# Fitting a nanobody to a clostridial DUF3791 protein

A tryptophan, set beside a histidine on a helix, was the landmark of the site we are about to visit. It belonged to our target, a DUF3791 domain-containing protein from Clostridia, and the binder facing it was a nanobody of 112 residues. Nothing was measured in a laboratory: every structure and outcome was a computed prediction.

The target sequence: MDIDKFSAILPMIVAAVTDKIATEYHLDENTAIEKLYSTQLYSYLEDEKTKVWHYSVDKLFDLYKTEIETGKLELPGY

The starting nanobody: EVQLVESGGGLVQAGGSLRLSCVASGIDIDDHLMAWYRQPPGNERDWVATILGRYTLYADSVKGRFTVSRDNAKNTLYLQMNSLEPEDTATYYCWDLSTDIWGQGTLVTVSS

Predicted starting complex, target first:
Amino acid sequence: MDIDKFSAILPMIVAAVTDKIATEYHLDENTAIEKLYSTQLYSYLEDEKTKVWHYSVDKLFDLYKTEIETGKLELPGY
Amino acid sequence: EVQLVESGGGLVQAGGSLRLSCVASGIDIDDHLMAWYRQPPGNERDWVATILGRYTLYADSVKGRFTVSRDNAKNTLYLQMNSLEPEDTATYYCWDLSTDIWGQGTLVTVSS
């Protein structure tokens, strides 16, 4: 995926993960977005080269929950 | 096993409409980043549209004419194509970016 398409797709992924965060933790959308942006997961998600943006929404949300609960991002392979 | 199967292609007159289907198995299409691509004869695959859950994005060349939708009960992705032009002639593919699986494609031919 070229970088121009990635910049258009990333907001869609953010919105989908944010919806799960807001639902799970009973937050409004703006608060949920802010929490996602503050994670190490987001730093990988916004970097096209990591390919973390290819993960399913359920997988991304599981990573989010693990990071919030433990303070660590646990990417596959570890 | 993940499979994507496109259908609904065919020959249509310019100005006409077609609806393509992409039936998925082995995934929940609502959870995956999905896309429609097309490959005009003798050319590279071009992006058409992307869908993730309720969110959609379209290439400029198809905005206002094409609509992506899905039926989660049938695990099926649709591409509604209206106001078709000869330049829309291509093999259309659905792609699950999350698994990197492509369908076999369905040919759309738009005659003038």

Numbering ran sequentially along each chain, with no antibody scheme. At the outset, the binder's CDR2 lay along the target helix bearing Met12, CDR1 reached target Val57 and Asp58, and CDR3 met that landmark pair, Trp53 and His54. Each design was made from the best one so far, which I will call the parent.

## 1. Valine in place of Leu52

With valine in place of Leu52, the binder was predicted to hold the target more tightly than the parent did. This CDR2 leucine had touched target Met12, Ile13, Ala16 and Val57, whereas valine reached only Met12 and Ile13. Elsewhere, CDR3 gained contact with target His54 and Ser56, and binder Asp31 lost a hydrogen bond. Perhaps the smaller side chain let the surfaces settle together. Valine was carried forward.

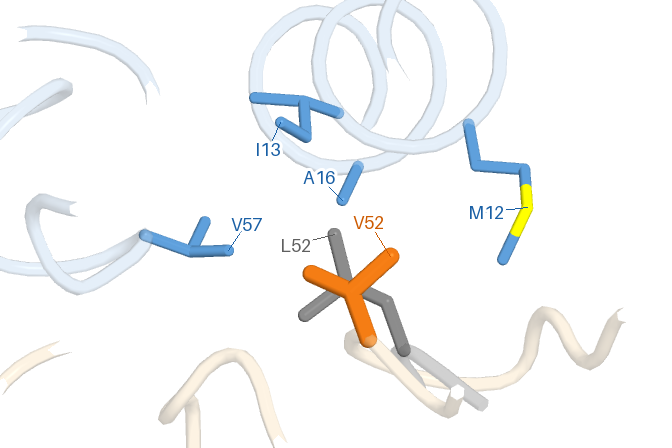
Valine in place of Leu52, with the old side chain gray, the new one orange, and target Met12, Ile13, Ala16 and Val57 blue. Throughout, dashed lines are the polar contacts of just the one model drawn; the text follows the consensus of the predictions, so the two can differ.

## 2. Lysine in place of Arg54

For the design with lysine in place of Arg54, predicted affinity stayed about level. The CDR2 arginine had formed a salt bridge with target Asp19, which lysine hardly reached, so that pairing seemed to contribute little. The parent stayed.

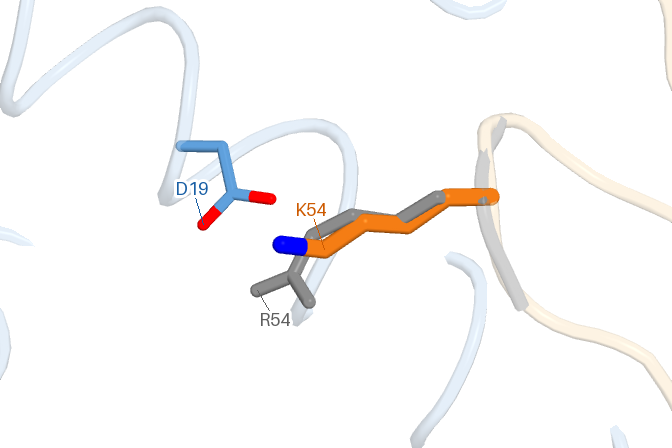
Lysine in place of Arg54, beside target Asp19.

## 3. Alanine in place of Leu57

There was reason to expect that alanine in place of Leu57 made binding weaker. Leucine, in CDR2, had covered target Ala8 and Met12, and alanine kept only Met12. A methyl group was probably too small to shield this nonpolar stretch of helix from water. Leucine was retained.

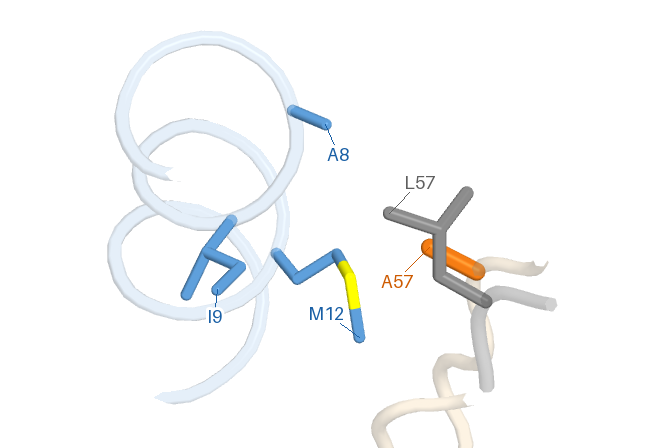
Alanine in place of Leu57, with target Ala8, Ile9 and Met12.

## 4. Glutamate in place of Leu97

Glutamate in place of Leu97 seemed to leave predicted affinity far lower. The CDR3 leucine had rested against target Trp53 and His54, but the mutant could not be placed reliably on the target. My inference is that burying a negative charge against those rings was too costly. The mutation was dropped.

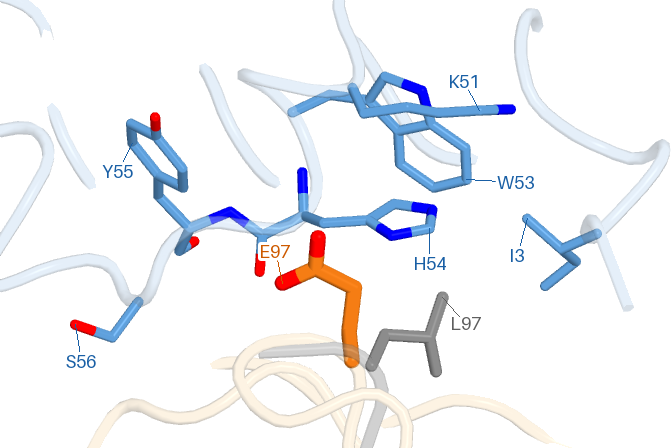
Glutamate in place of Leu97, laid onto the parent's pose, with target residues including Trp53 and His54.

## 5. Tryptophan in place of Asp31

Should the binder carry tryptophan in place of Asp31, the prediction went, its affinity would rise. This CDR1 aspartate had sat close to another negative charge, target Asp58. Tryptophan preserved the backbone hydrogen bond with target Val57 and lay against both Val57 and Asp58. Relief of repulsion and a broader nonpolar surface may both have helped. This became the parent.

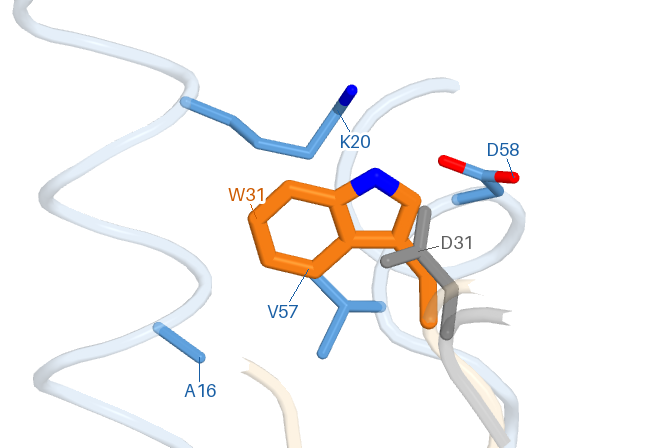
Tryptophan in place of Asp31, with target Ala16, Lys20, Val57 and Asp58.

## 6. Valine in place of Tyr55

With valine in place of the binder's Tyr55, the modelled grip was about as tight as the parent's. Valine kept this CDR2 position against target Met12, Ala15 and Ala16 but gave up the hydrogen bond to Asp19, while neighbouring contacts shuffled. Nonpolar coverage apparently mattered more here than the hydroxyl. Tyrosine stayed.

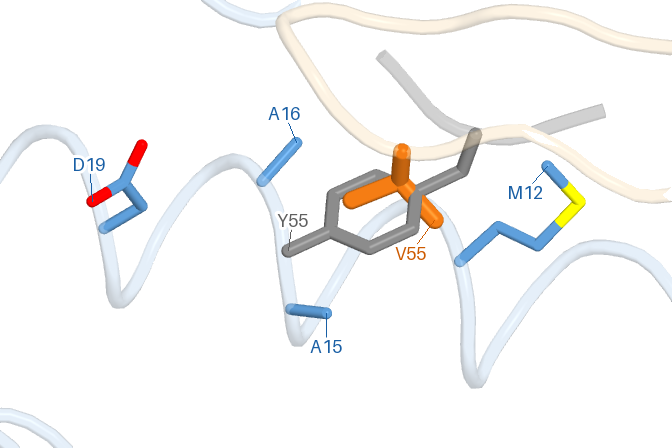
Valine in place of binder Tyr55, with target Met12, Ala15, Ala16 and Asp19.

## 7. Glutamate in place of Asp100

For the design with glutamate in place of Asp100, computed affinity rose. The CDR3 aspartate had made no lasting contact, and the longer glutamate only grazed target His54. Elsewhere, among other shifts, binder Trp31 gained target Ala16, and binder Leu33 traded target Trp53 for Ile13. These contacts did not clearly explain the gain, but glutamate was kept.

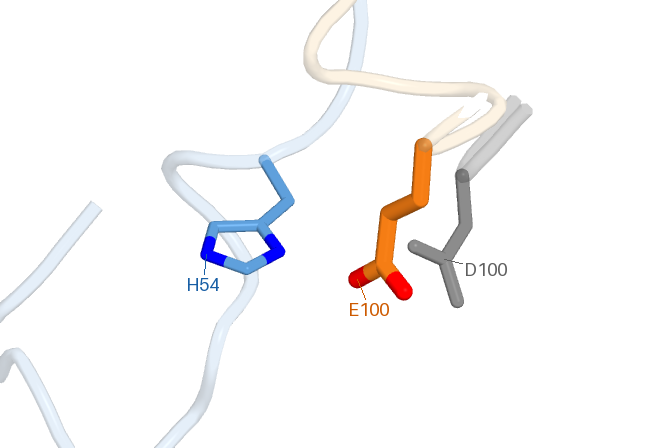
Glutamate in place of Asp100, beside target His54.

## 8. Leucine in place of both Trp31 and Tyr55

There was reason to expect that leucine in place of both Trp31 and Tyr55 of the binder made binding much weaker. Tryptophan had spanned target Ala16, Lys20, Val57 and Asp58, and tyrosine had met Ala15, Ala16 and Asp19. Without them, no dependable bound arrangement emerged. Since position 55 had tolerated valine, I would suspect the loss of tryptophan, though neither leucine was tested alone. Both were discarded.

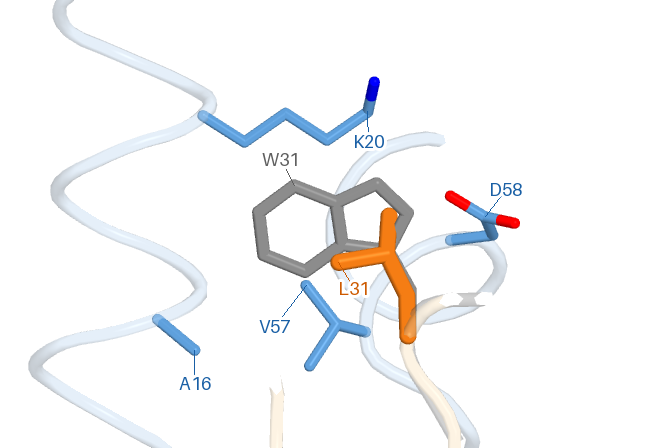
Leucine in place of Trp31, with target Ala16, Lys20, Val57 and Asp58.

## 9. Valine in place of Ile51, tyrosine in place of Leu97

Valine in place of Ile51, together with tyrosine in place of Leu97, appeared to leave predicted affinity higher. Position 51, in CDR2, had no consistent target contact either way. Tyrosine kept target Trp53 and His54 and extended to Met1, while binder Leu33, Trp47 and Leu57 picked up target Trp53, Lys5 and Ala8, respectively. A ring plausibly suited its aromatic neighbours, although this design alone could not assign the credit. Both mutations went forward.

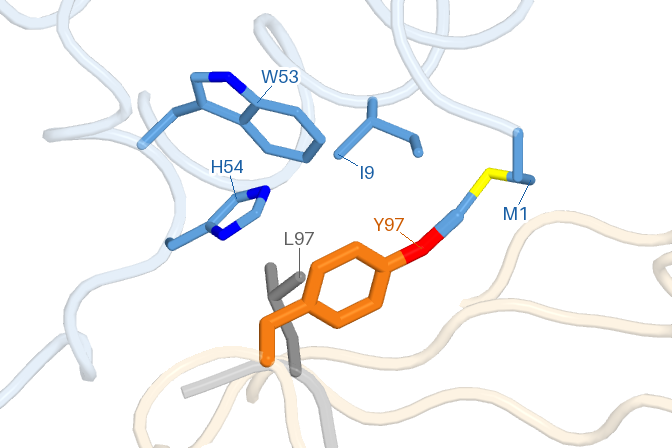
Tyrosine in place of Leu97, with target Met1, Ile9, Trp53 and His54.

## 10. Asparagine in place of Ser98

Were the binder to carry asparagine in place of Ser98, its affinity was expected to fall. Both residues made the CDR3 backbone hydrogen bond with target His54. Asparagine added a bond to the backbone of target Ser56 but lost serine's contact with target Tyr55. The new bond may not have repaid the cost of accommodating a larger polar group. Serine stayed.

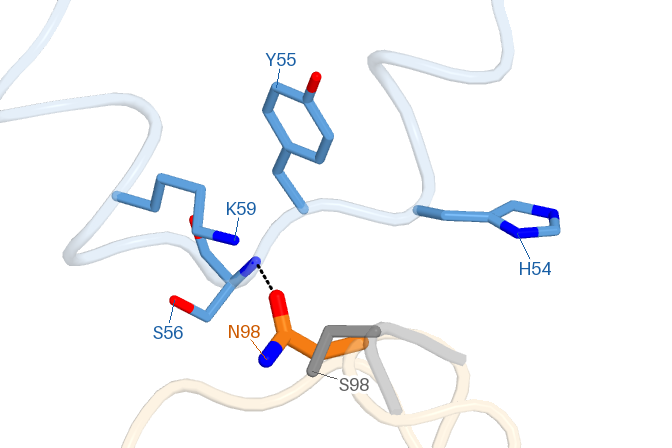
Asparagine in place of Ser98, with target His54, Tyr55, Ser56 and Lys59.

## 11. Leucine in place of Tyr97

With leucine back in place of Tyr97, the binder was predicted to hold on more loosely than the parent. Leucine still met target Trp53 and His54 but missed Met1. Binder Leu33 also lost target Trp53, and binder Ser98 lost its backbone bond with target His54. Because the binder still carried Val51, this reversal isolated the benefit of tyrosine, which was retained.

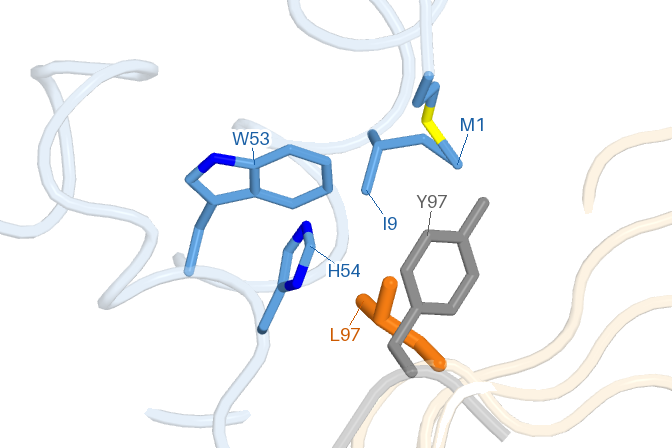
Leucine in place of Tyr97, with target Met1, Ile9, Trp53 and His54.

## 12. Glutamine in place of Tyr97

For the design with glutamine in place of Tyr97, predicted affinity fell. Glutamine stayed against target Trp53 and His54 and bonded to the Trp53 backbone, but Met1 was lost, and binder Leu33 left target Ile9 and Trp53. Even a new salt bridge from binder Arg54 to target Glu29 apparently could not make up for the missing nonpolar contact. The parent stood.

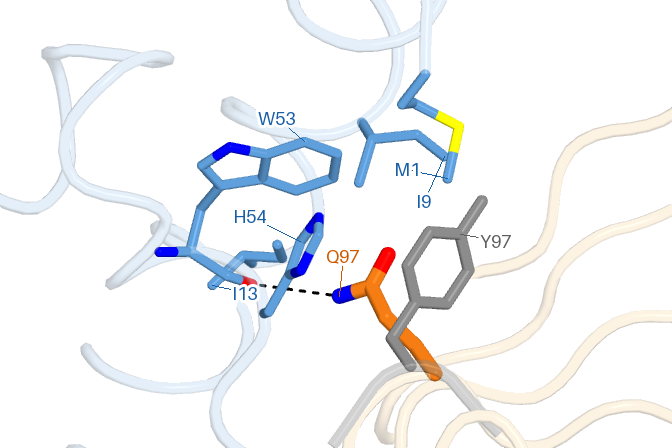
Glutamine in place of Tyr97, with target Met1, Ile9, Ile13, Trp53 and His54.

## 13. Isoleucine in place of Met34, asparagine in place of Ser98

There was reason to expect that isoleucine in place of Met34, with asparagine in place of Ser98, made binding far weaker. Position 34, in CDR1, had no stable target contact before or after. Asparagine bonded to the backbone at target His54 and Tyr55, but the backbone-to-backbone bond that serine had made with His54 disappeared. The drop exceeded that for asparagine alone, so isoleucine may have disturbed the loops from within the nanobody. Neither was kept.

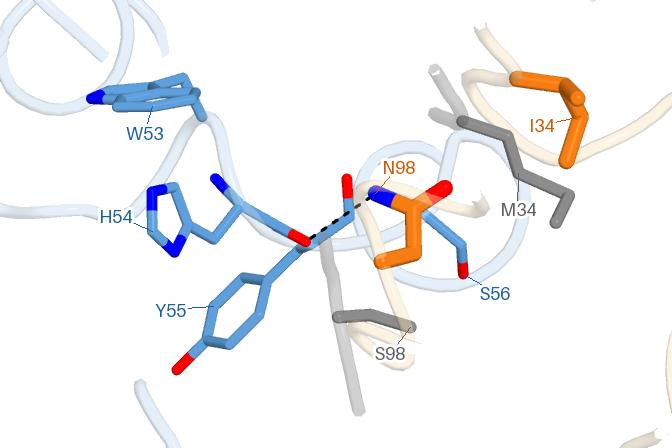
Asparagine in place of Ser98 and isoleucine in place of Met34, with target Trp53, His54, Tyr55 and Ser56.

## 14. Alanine in place of Gly53, valine in place of Thr56

Alanine in place of Gly53, with valine in place of Thr56, seemed to leave computed affinity higher. Alanine just brushed target Ala16, where glycine had made no regular contact, and position 56 remained at the fringe of target Met12. Such faint contacts explained little. The pair may have steadied CDR2, though their contributions could not be separated. Both joined the parent.

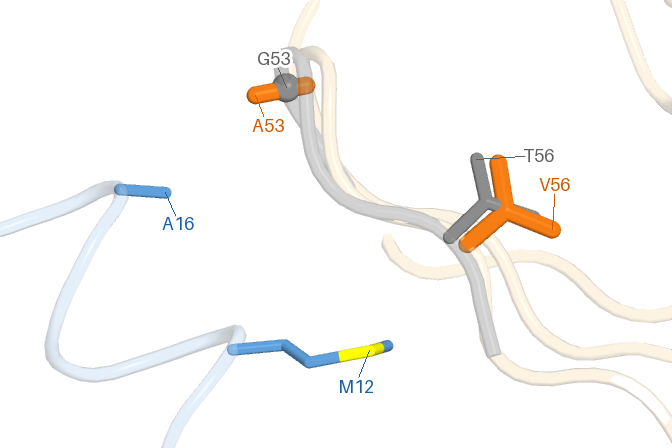
Valine in place of Thr56 and alanine in place of Gly53, with target Met12 and Ala16.

## 15. Glutamine in place of Tyr97

Should this newer parent carry glutamine in place of Tyr97, its affinity was predicted to fall. Glutamine again bonded to the backbone of target Trp53, but gave up target Met1 and a hydrogen bond to His54. Binder Leu33 again lost target Ile9 and Trp53, suggesting that the tyrosine ring also supported neighbouring contacts. Tyrosine stayed.

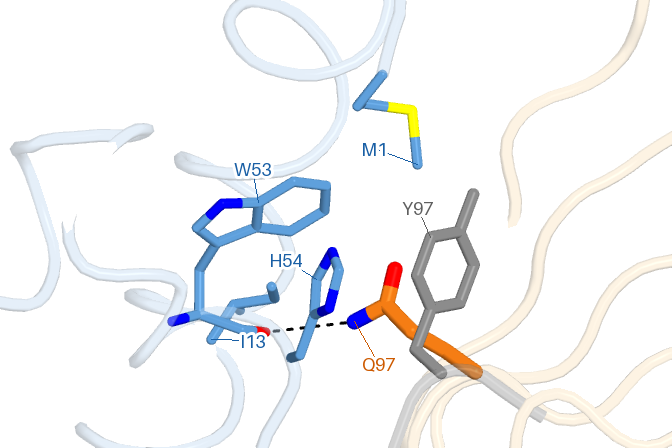
Glutamine in place of Tyr97, with target Met1, Ile13, Trp53 and His54.

## 16. Methionine in place of Val52

With methionine in place of Val52, the modelled hold was looser than the parent's. Valine had sat on target Met12, whereas methionine stretched instead to Ile13, Ala16, Ser56 and Val57. Meanwhile, binder Leu57 lost target Met12 and binder Trp31 lost target Lys20, as though the long side chain had nudged the surfaces out of register. Valine was retained.

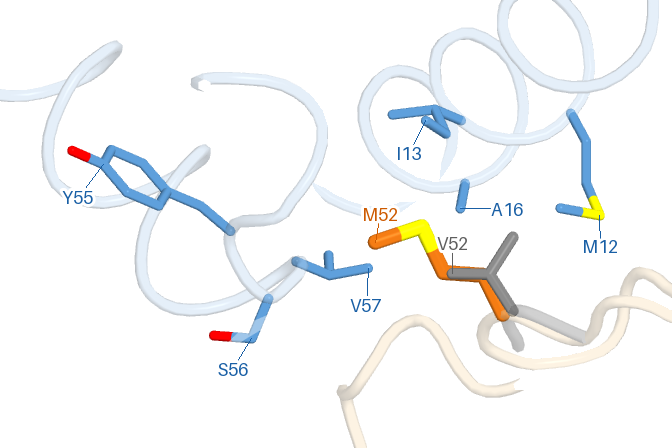
Methionine in place of Val52, with target residues including Met12, Ile13, Ala16 and Val57.

## 17. Leucine in place of both Val52 and Tyr97

For the design with leucine in place of both Val52 and Tyr97, predicted affinity fell steeply. Binder Leu52 spread beyond target Met12 to Ile13, Ala16 and Val57, while binder Leu97 lost target Met1 and the hydrogen bond to His54. Binder Leu33 and Thr50 shed contacts too. Each leucine had been less favored in an earlier comparison, so their costs probably accumulated. The parent was unchanged.

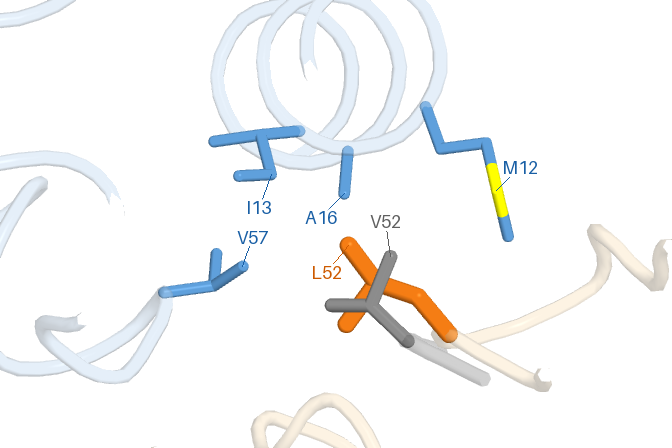
Leucine in place of Val52, with target Met12, Ile13, Ala16 and Val57.

## 18. Tyrosine in place of Trp31, phenylalanine in place of Leu57

There was reason to expect that tyrosine in place of Trp31, with phenylalanine in place of Leu57, made binding much weaker. Tyrosine kept only target Asp58, losing Lys20, Val57 and the backbone bond to Val57. Phenylalanine met target Ala8 and Met12, as leucine had. The contacts pointed toward position 31, but a cost from the bulkier phenylalanine could not be excluded. Both were dropped.

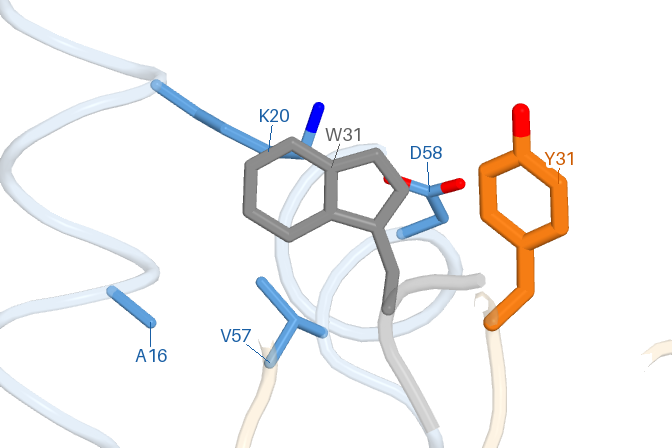
Tyrosine in place of Trp31, with target Ala16, Lys20, Val57 and Asp58.

## 19. Leucine in place of Val52

Leucine in place of Val52, on its own, appeared to leave predicted affinity lower. It added target Ile13, Ala16 and Val57 to valine's Met12, but binder Leu33 lost target Ile13, binder Tyr55 lost target Ala16, and the salt bridge to target Asp19 opened. The larger residue seemed to gain contacts at its neighbours' expense. Valine stayed.

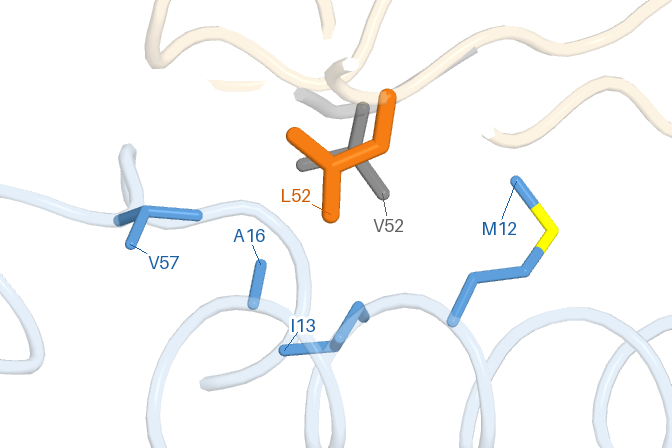
Leucine in place of Val52, with target Met12, Ile13, Ala16 and Val57.

## The resulting binder and the target's preferences

The best overall was design 14, predicted to bind far better than the starting nanobody, with a confidently modelled interface. Its new residues were Trp31, Val51, Val52, Ala53, Val56, Tyr97 and Glu100.

The final sequence: EVQLVESGGGLVQAGGSLRLSCVASGIDIDWHLMAWYRQPPGNERDWVATVVARYVLYADSVKGRFTVSRDNAKNTLYLQMNSLEPEDTATYYCWDYSTEIWGQGTLVTVSS

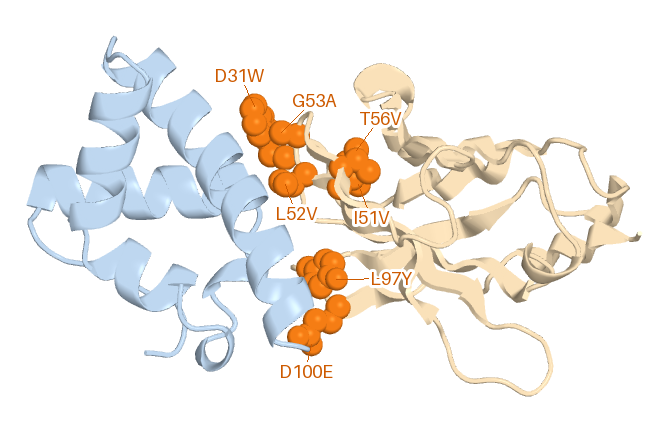
The whole final complex, with the target pale blue, the binder pale orange, and side chains that differ from the start as orange spheres.

So what did this target want? The predictions favored large aromatic side chains at two binder positions: tryptophan at 31, against target Lys20, Val57 and Asp58, and tyrosine at 97, against target Met1, Trp53 and His54. Around target Met12, they favored nonpolar binder residues of a particular size, a compact valine at 52 and leucine rather than alanine at 57. Binder Leu33, never mutated, bridged target Ile9, Ile13 and Trp53, and backbone hydrogen bonds tied binder Trp31 to target Val57 and the small binder Ser98 to target His54.

The polar links from binder positions 54 and 55 to target Asp19 each seemed dispensable. The changes at binder positions 51, 53, 56 and 100 accompanied gains without a clear role in contact.

What the predictions disfavored in the binder was a negative charge at 31 or 97, leucine or glutamine instead of the ring at 97, a longer side chain at 52, and asparagine at 98. They repeatedly preferred a side chain that left its neighbours well seated to one that simply touched more of the target.